Scientist: How does a helical binder grip a surface where small hydrophobic patches lie among acidic and basic side chains? That is the problem posed by this site on a LytTr DNA-binding domain protein from Asticcacaulis.

The target sequence is: MGSAYDFTHGNLLLHLIYEGRKDGLAYLLFLAFFWAYERVTEPRPQAQGDGRIEVKTDGRTLYLAADEIIYAEAAGNYVELHLATKPLLIRGTLSEFEKRLTGFVRIHRSRLLNPVHMKSYVATSSGDLRITLSDGREIVASRRYRDALLNK

The starting minibinder, 91 residues long, is: MSFFEKEEKKKRIQKVIKRLKKEAEKSEDDDLYRQYLILFTHMLYYIGDDIDASDLFKETKKDIKKNEGKLSKKRLDFLKEVLKEVEELMQ

Predicted complex (target, then binder):
Amino acid sequence: MGSAYDFTHGNLLLHLIYEGRKDGLAYLLFLAFFWAYERVTEPRPQAQGDGRIEVKTDGRTLYLAADEIIYAEAAGNYVELHLATKPLLIRGTLSEFEKRLTGFVRIHRSRLLNPVHMKSYVATSSGDLRITLSDGREIVASRRYRDALLNK
Amino acid sequence: MSFFEKEEKKKRIQKVIKRLKKEAEKSEDDDLYRQYLILFTHMLYYIGDDIDASDLFKETKKDIKKNEGKLSKKRLDFLKEVLKEVEELMQ
């Protein structure tokens, strides 16, 4: 377009650029805020400010101290959280809980242990560890995963 | 449902839970089987607390059918027996 109307559109284009500059800057600040907000609020689960974690089960929201959780076991699309009381079934993956539960040790492809609850262990003939928990329960750490407990 | 029917249902639920836990103790060698025993135990906890277990039940039934070739005949038969008992208790 090389007509006289290009100069006529120049004033209109300048106004659109000026107004778009203001809206574009606000939009970029908004995007930068969302981008920064996501980096601050999203990438890793971690304990709440009071050391409790939020779990949702049975249509309810519960807040647990991490040390109330003795161990976690994967069951399909769910994770079973073992407490001193009746266990909880939470939709999710063991990997998600491994990230959220700082200090828990992967002891089996399907298990996380809170080491504060480990009382003793003994090696079996297969190379697995039979772990006795503080409440007397026994669980197994498989041969593949046992080094995380033994080399601490 | 009457008071006596609720109490009989709770007793039946506890019997099935006891059977599931005993079976899980014998099954440390089979992670897939153990996960189904865990899921059924929680369905029975839901039923006993008057919480809807139907979504968990349908999902578990479908997964058992998908993976039945990975289970021994005896273990699969036990899971089918439990499936029927849980379904009856849900009604």
């Amino acid at each position: 377009m090389g007509s006289a109307y290009d100069f006529t559109h120049g004033n209109l284009l300048l106004h659109l650029i000026y107004e778009g500059r203001k809206d574009g800057l606000a939009y970029l600040l908004f995007l930068a805020f969302f981008w920064a907000y996501e980096r601050v609020t999203e990438p890793r689960p971690q304990a709440q400010g009071d050391g409790r974690i939020e779990v949702k089960t049975d249509g309810r929201t519960l807040y647990l101290a991490a040390d109330e959780i003795i161990y976690a076991e994967a069951a399909g699309n769910y994770v079973e959280l073992h407490l001193a009381t009746k266990p909880l079934l939470i939709r999710g993956t063991l990997s998600e809980f491994e990230k959220r539960l700082t200090g828990f040790v992967r002891i089996h492809r399907s298990r996380l242990l809170n080491p504060v609850h480990m009382k003793s262990y003994v090696a079996t003939s297969s190379g697995d560890l039979r772990i006795t928990l503080s409440d007397g329960r026994e669980i197994v750490a498989s041969r593949r995963y046992r080094d995380a407990l033994l080399n601490k | 449902m009457s008071f006596f029917e609720k109490e009989e249902k709770k007793k039946r639920i506890q019997k099935v839970i006891k059977r599931l836990k005993k079976e899980a103790e014998k099954s440390e060698d089979d992670d897939l089987y153990r996960q189904y025993l865990i899921l059924f135990t929680h369905m029975l906890y839901y039923i006993g607390d008057d919480i809807d277990a139907s979504d968990l039940f349908k999902e578990t039934k479908k997964d058992i059918k998908k993976n039945e070739g990975k289970l021994s005949k005896k273990r699969l038969d036990f899971l089918k027996e439990v499936l029927k008992e849980v379904e009856e208790l849900m009604q």

Colleague: The structures are computed, so every effect on binding is a prediction rather than a measurement. The binder's second helix lies across the target's strands, covering Ala75, Tyr78 and Leu89 and pairing charges around them. Its third helix also reaches the site.

Scientist: What happens with Q35F and Y45L?

Colleague: The modelled interaction gets much weaker, so the starting design stays. Binder Gln35 rests on target Ala75 and hydrogen-bonds to the Gly76 backbone, while binder Tyr45 lies against target Lys86 and Pro87. Phenylalanine's side chain cannot make that bond, which may matter, but the mutant has no reliable placement to inspect.

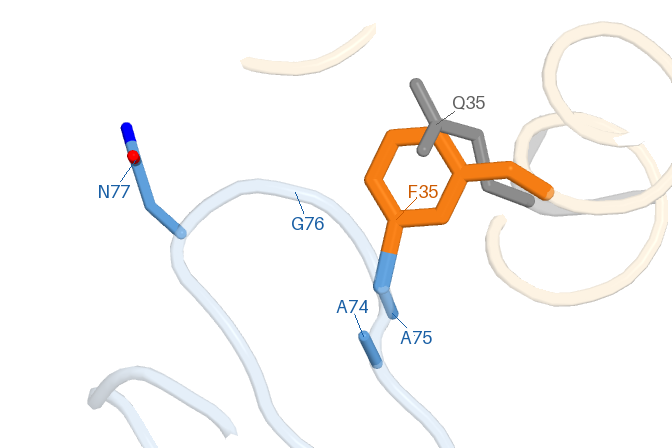
Q35F is shown by target Ala74, Ala75, Gly76 and Asn77, with the old side chain gray, the new orange and the target blue. In every panel, a dashed line is a polar contact in that particular model; some don't hold up in repeat predictions, and the text doesn't count them.

Scientist: And K21E with D50G?

Colleague: This pair strengthens the modelled interaction, making the mutant the current lead. Neither position, in the first helix and a loop respectively, steadily touches the target before or after. Binder Gln35 gains contact with target Gly76, so the benefit may be indirect.

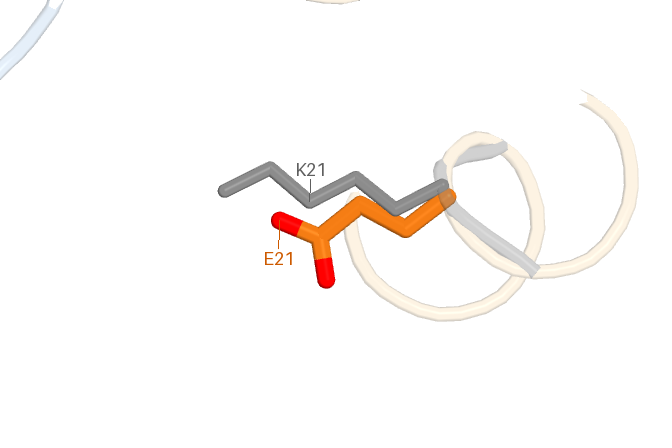
K21E is shown with no target residue close enough to draw.

Scientist: Suppose we add D52N and E87K.

Colleague: The modelled interaction gets stronger again, and both edits join K21E and D50G in the current lead. These loop and fourth-helix positions have no steady target contacts in either form, so contacts do not explain it. The binder's more positive net charge might contribute.

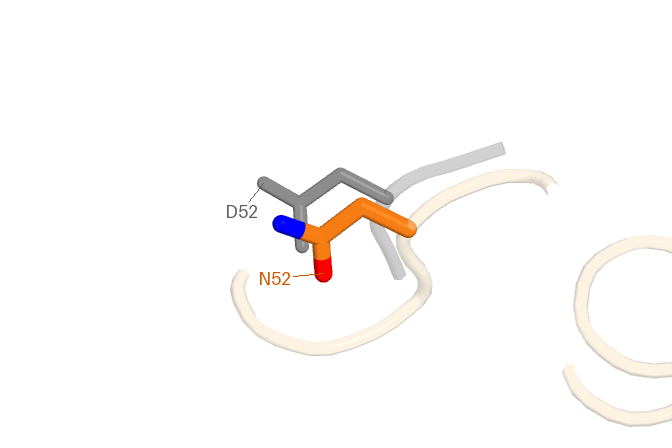
D52N appears with no target residue in drawing range.

Scientist: What about I38V and I51S on that background?

Colleague: They weaken the modelled interaction greatly. Binder Ile38 spans target Glu73, Ala75 and Glu80, whereas the shorter valine reaches only Ala75. Binder Ser51 replaces isoleucine's packing against target Asp58 with a hydrogen bond. Binder Glu28, Arg34 and Leu39 lose contacts too, suggesting a looser fit overall.

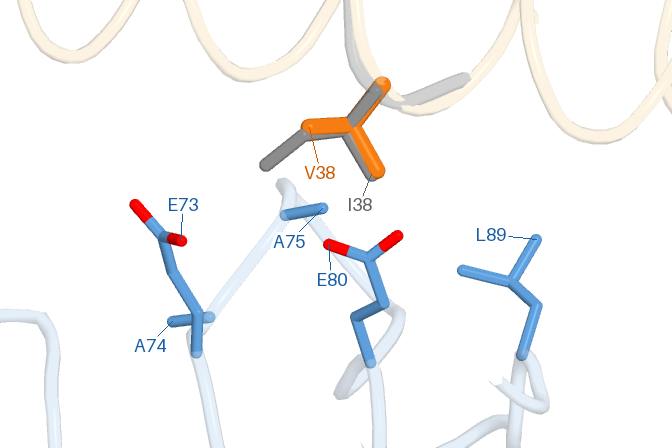
I38V is shown with target Glu73, Ala74, Ala75, Glu80 and Leu89.

Scientist: How do Q35N and L39F fare?

Colleague: The modelled interaction is far weaker. Binder Phe39 meets target Ala75, Tyr78 and Leu89, as leucine does, but the shorter binder Asn35 loses the bond to target Gly76. Binder Glu28 also gives up its salt bridge to target Arg111 and its contact with Val140. Lost reach, added bulk or both could be responsible.

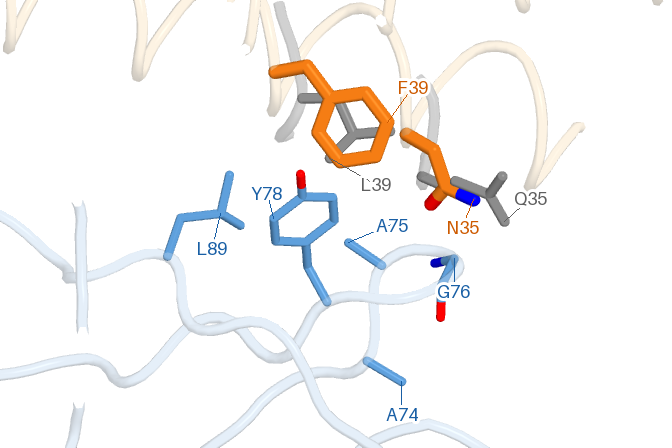
L39F and Q35N appear beside target Ala75, Gly76, Tyr78 and Leu89.

Scientist: What do A24G and F40L do?

Colleague: They make the modelled interaction weaker, although neither position steadily contacts the target. Binder Arg34 trades packing against target Glu73 for a hydrogen bond to Ser110, and binder Glu59 loses its bond to target Asn77. A change within the binder may be shifting its binding face.

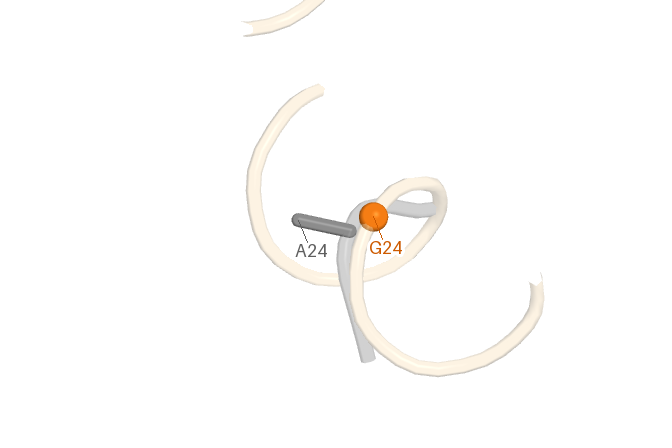
A24G is shown without any nearby target residue.

Scientist: And F57Y with D63N?

Colleague: The modelled interaction is about the same, so the current lead stands. Both third-helix positions lack steady target contacts before and after.

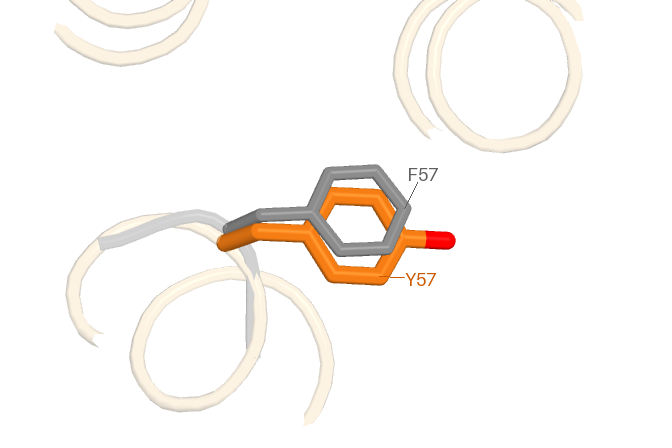
F57Y appears with no target residue near enough to draw.

Scientist: How about the loop edits E28Y and I51R?

Colleague: The modelled interaction weakens. Binder Tyr28 hydrogen-bonds to the target's Glu138 backbone and lies against Ile139 and Val140, while binder Arg51 adds a salt bridge to target Asp58. However, binder Glu28's bridge to target Arg111 goes, as does binder Arg34's packing against target Glu73. The new contacts apparently fail to compensate, perhaps because exposed polar groups are already well satisfied by water.

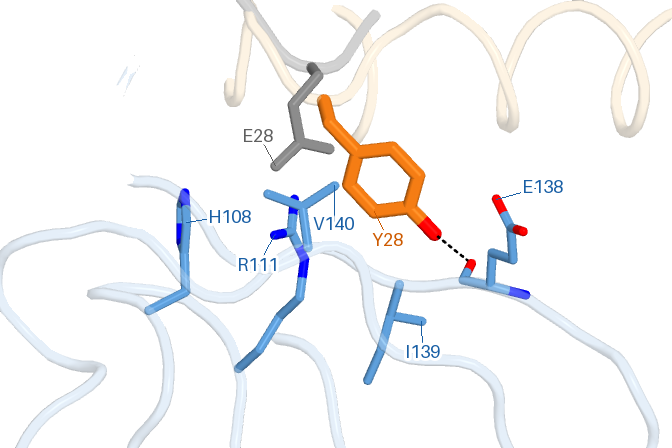
E28Y is shown with target His108, Arg111, Glu138, Ile139 and Val140.

Scientist: What comes of V16I with A24G?

Colleague: There is little change in the modelled interaction, and neither edit is kept. These first-helix positions make no steady target contact. Binder Arg34 stops packing against target Glu73 here too, so that loss alone seems tolerable.

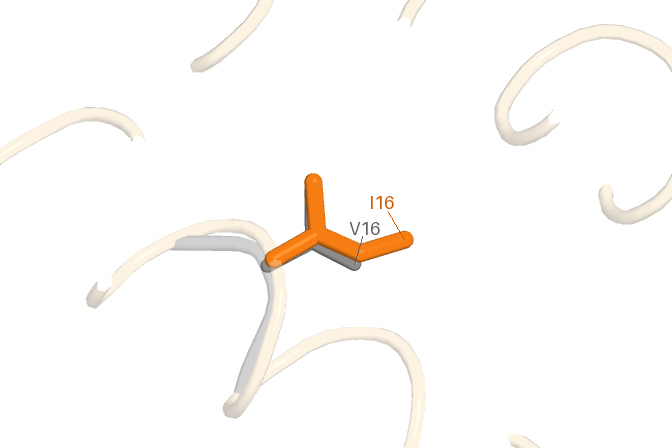
V16I is shown with no target residue in range.

Scientist: And if A24G is paired with F57Y?

Colleague: The modelled interaction holds roughly level, leaving the current lead in place. Neither position gains a steady target partner, and the same binder Arg34 contact drops away.

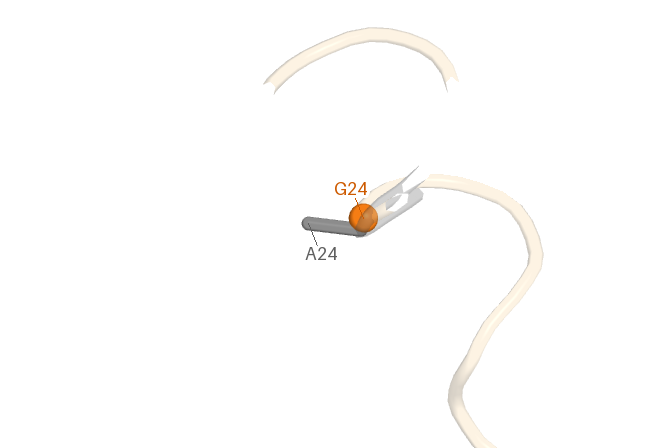
A24G appears without a target neighbor to draw.

Scientist: What about Y45Q and E59I?

Colleague: The modelled interaction becomes much weaker, with no dependable bound arrangement. In the current lead, binder Glu59 hydrogen-bonds to target Asn77 and Tyr78 and forms a salt bridge with Arg91. Isoleucine can do none of that, and glutamine lacks the ring that binder Tyr45 sets against target Lys86 and Pro87. Either loss could matter.

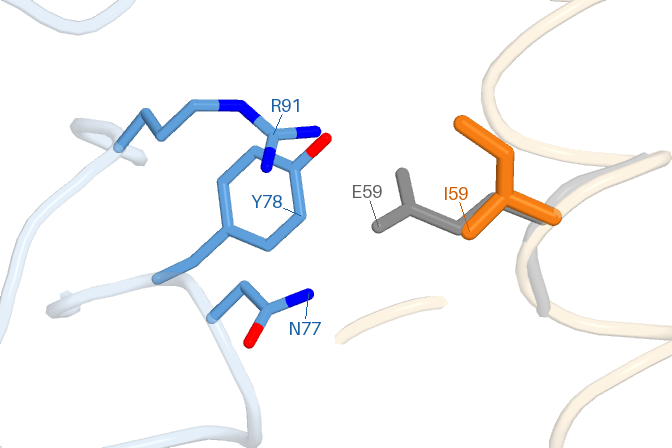
E59I is overlaid on the earlier design's pose beside target Asn77, Tyr78 and Arg91.

Scientist: How does A24G behave with D63N?

Colleague: The modelled interaction is essentially unchanged, and so the current lead stays. Neither position steadily touches the target, though binder Arg34 again loses packing against target Glu73. Since A24G is tolerated with several partners, F40L is the likelier cause of the earlier weakening, but it is not tested alone.

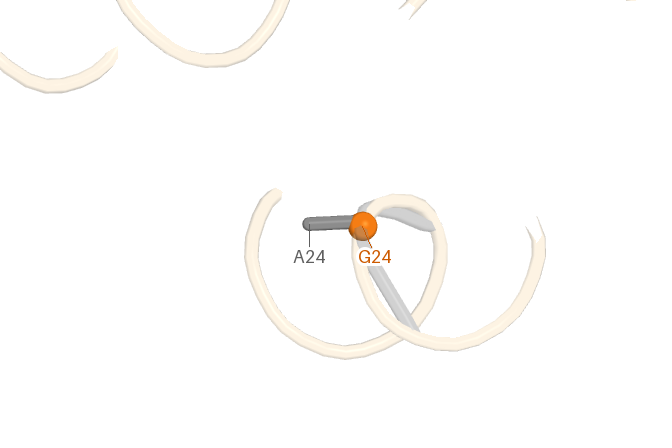
A24G is shown with the old binder overlaid on the new pose and no target residue nearby.

Scientist: What happens with R34F and H42Y?

Colleague: A far weaker modelled interaction results, and the mutant's placement is uncertain. Phenylalanine removes the charge that binder Arg34 pairs with target Glu73. Binder His42 hydrogen-bonds to target Glu80 while nestling against Pro87, Leu88 and Leu89, a setting that the longer tyrosine may not fit.

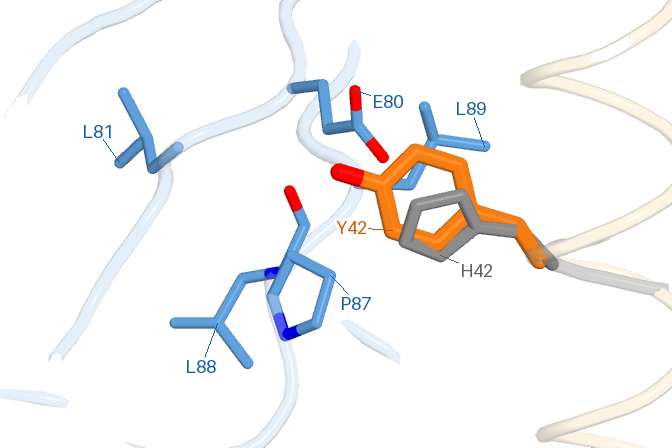
H42Y is laid onto the earlier design's pose by target Glu80, Leu81, Pro87, Leu88 and Leu89.

Scientist: And Q35I with H42E?

Colleague: The modelled interaction weakens sharply, leaving no trustworthy structure of the complex. Isoleucine cannot reproduce binder Gln35's bond to target Gly76. Glutamate in place of binder His42 would face target Glu80, plausibly turning a hydrogen bond into repulsion.

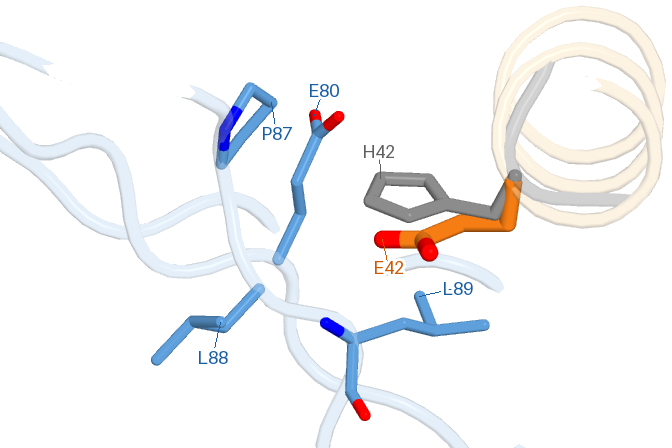
H42E is overlaid on the earlier design's pose with target Glu80, Pro87, Leu88 and Leu89.

Scientist: What do R34K and I38N give?

Colleague: They give a much weaker modelled interaction, whose new contacts cannot be read reliably. Lysine keeps binder Arg34's charge but lacks its broad, flat tip for meeting target Glu73. Asparagine puts a polar amide where binder Ile38 covers target Ala75, which may be costly to bury.

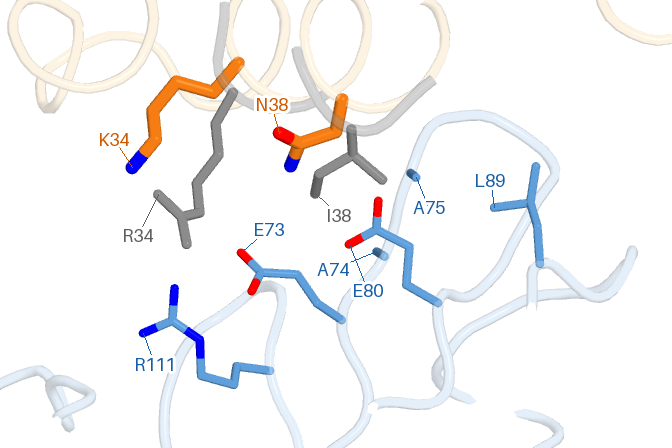
I38N and R34K appear with target Glu73, Ala75, Glu80, Leu89 and Arg111.

Scientist: How about H42L and I51H?

Colleague: The modelled interaction is again far weaker, with no clear docking arrangement. Leucine offers bulk but cannot replace binder His42's bond to target Glu80. Replacing binder Ile51, which leans on target Asp58, may also contribute.

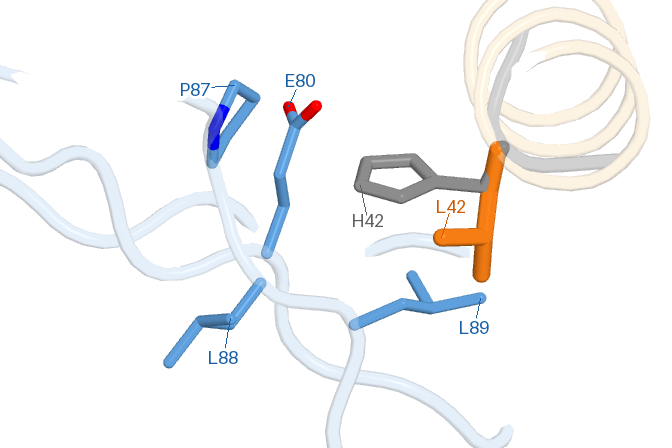
H42L is placed on the earlier design's pose beside target Glu80, Pro87, Leu88 and Leu89.

Scientist: What follows from D31L and R34L?

Colleague: The modelled interaction loses a great deal of strength. The salt bridges from binder Asp31 to target Arg109 and from binder Arg34 to target Glu73 both vanish. Binder Leu31 only grazes target Arg109 and Ser110, binder Leu34 finds no steady partner, and binder Glu28 and Ile38 lose contacts as well. Relieving the like-charge approach of binder Arg34 to target Arg111 seems insufficient to offset this.

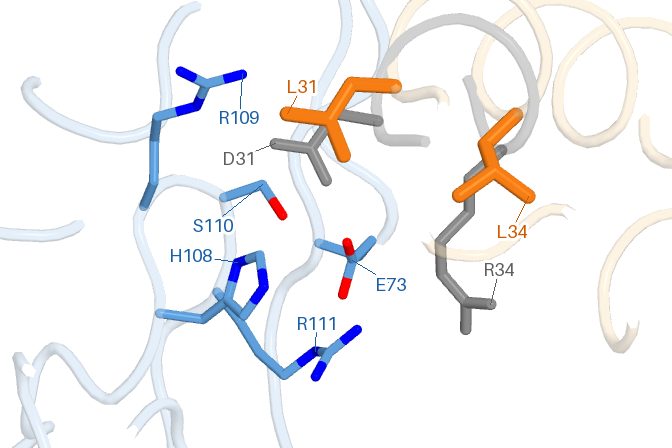
D31L and R34L are shown with target Glu73, His108, Arg109, Ser110 and Arg111.

Scientist: And E28F with L39V?

Colleague: These make the modelled interaction much weaker. Binder Phe28 merely brushes target Arg111, where glutamate forms a salt bridge, and binder Val39 scarcely reaches target Ala75, Tyr78 and Leu89. Binder Leu56 loses target Leu89 and binder Glu59 its bond to target Asn77, suggesting that the disturbance spreads to the third helix.

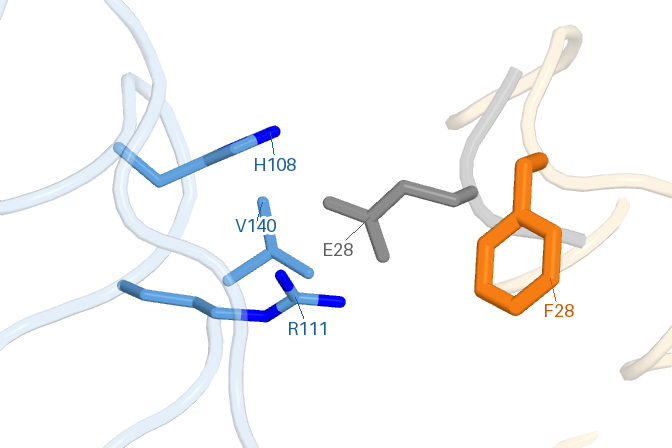
E28F appears beside target His108, Arg111 and Val140.

Scientist: Which design comes out best overall?

Colleague: It is the mutant carrying K21E, D50G, D52N and E87K, whose modelled interaction is much stronger than the starting design's. None of these residues steadily touches the target, so the reason remains uncertain.

Its sequence is: MSFFEKEEKKKRIQKVIKRLEKEAEKSEDDDLYRQYLILFTHMLYYIGDGINASDLFKETKKDIKKNEGKLSKKRLDFLKEVLKEVKELMQ

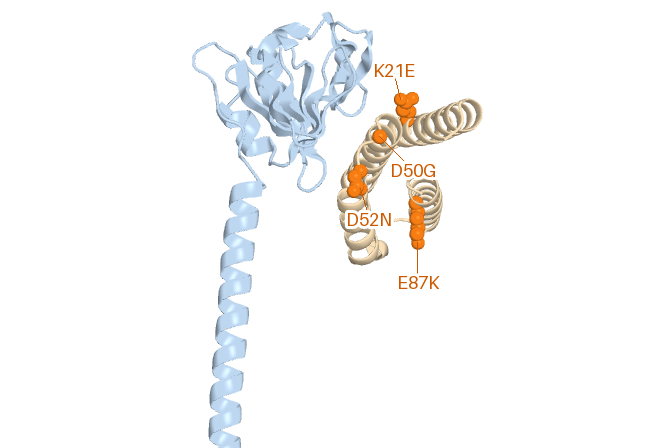
The final complex shows the target in pale blue and the binder in pale orange, with side chains that differ from the start as orange spheres.

Scientist: So what does this target want from a binder?

Colleague: The predictions favor a hydrophobic center with enough reach: binder Ile38, Leu39 and Leu56 over the target's Ala75, Tyr78 and Leu89 patch. Beside it they favor well-placed hydrogen bonds, from binder Gln35 to the target's Gly76 backbone, binder His42 to target Glu80, and binder Glu59 to target Asn77 and Tyr78.

Around the rim they favor complementary charges. Binder Glu28, Asp31, Asp49 and Glu59 meet target Arg111, Arg109, Lys86 and Arg91 respectively, and binder Arg34 meets target Glu73. Binder Tyr45 adds a ring against target Lys86 and Pro87, and binder Ile51 an aliphatic contact with target Asp58.

The predictions disfavor shortening the central hydrophobic side chains, replacing binder Gln35 or His42, and exchanging paired charges for nonpolar groups, although the paired edits leave each position's share uncertain. They favor keeping this binding face intact and seeking gains at positions outside it.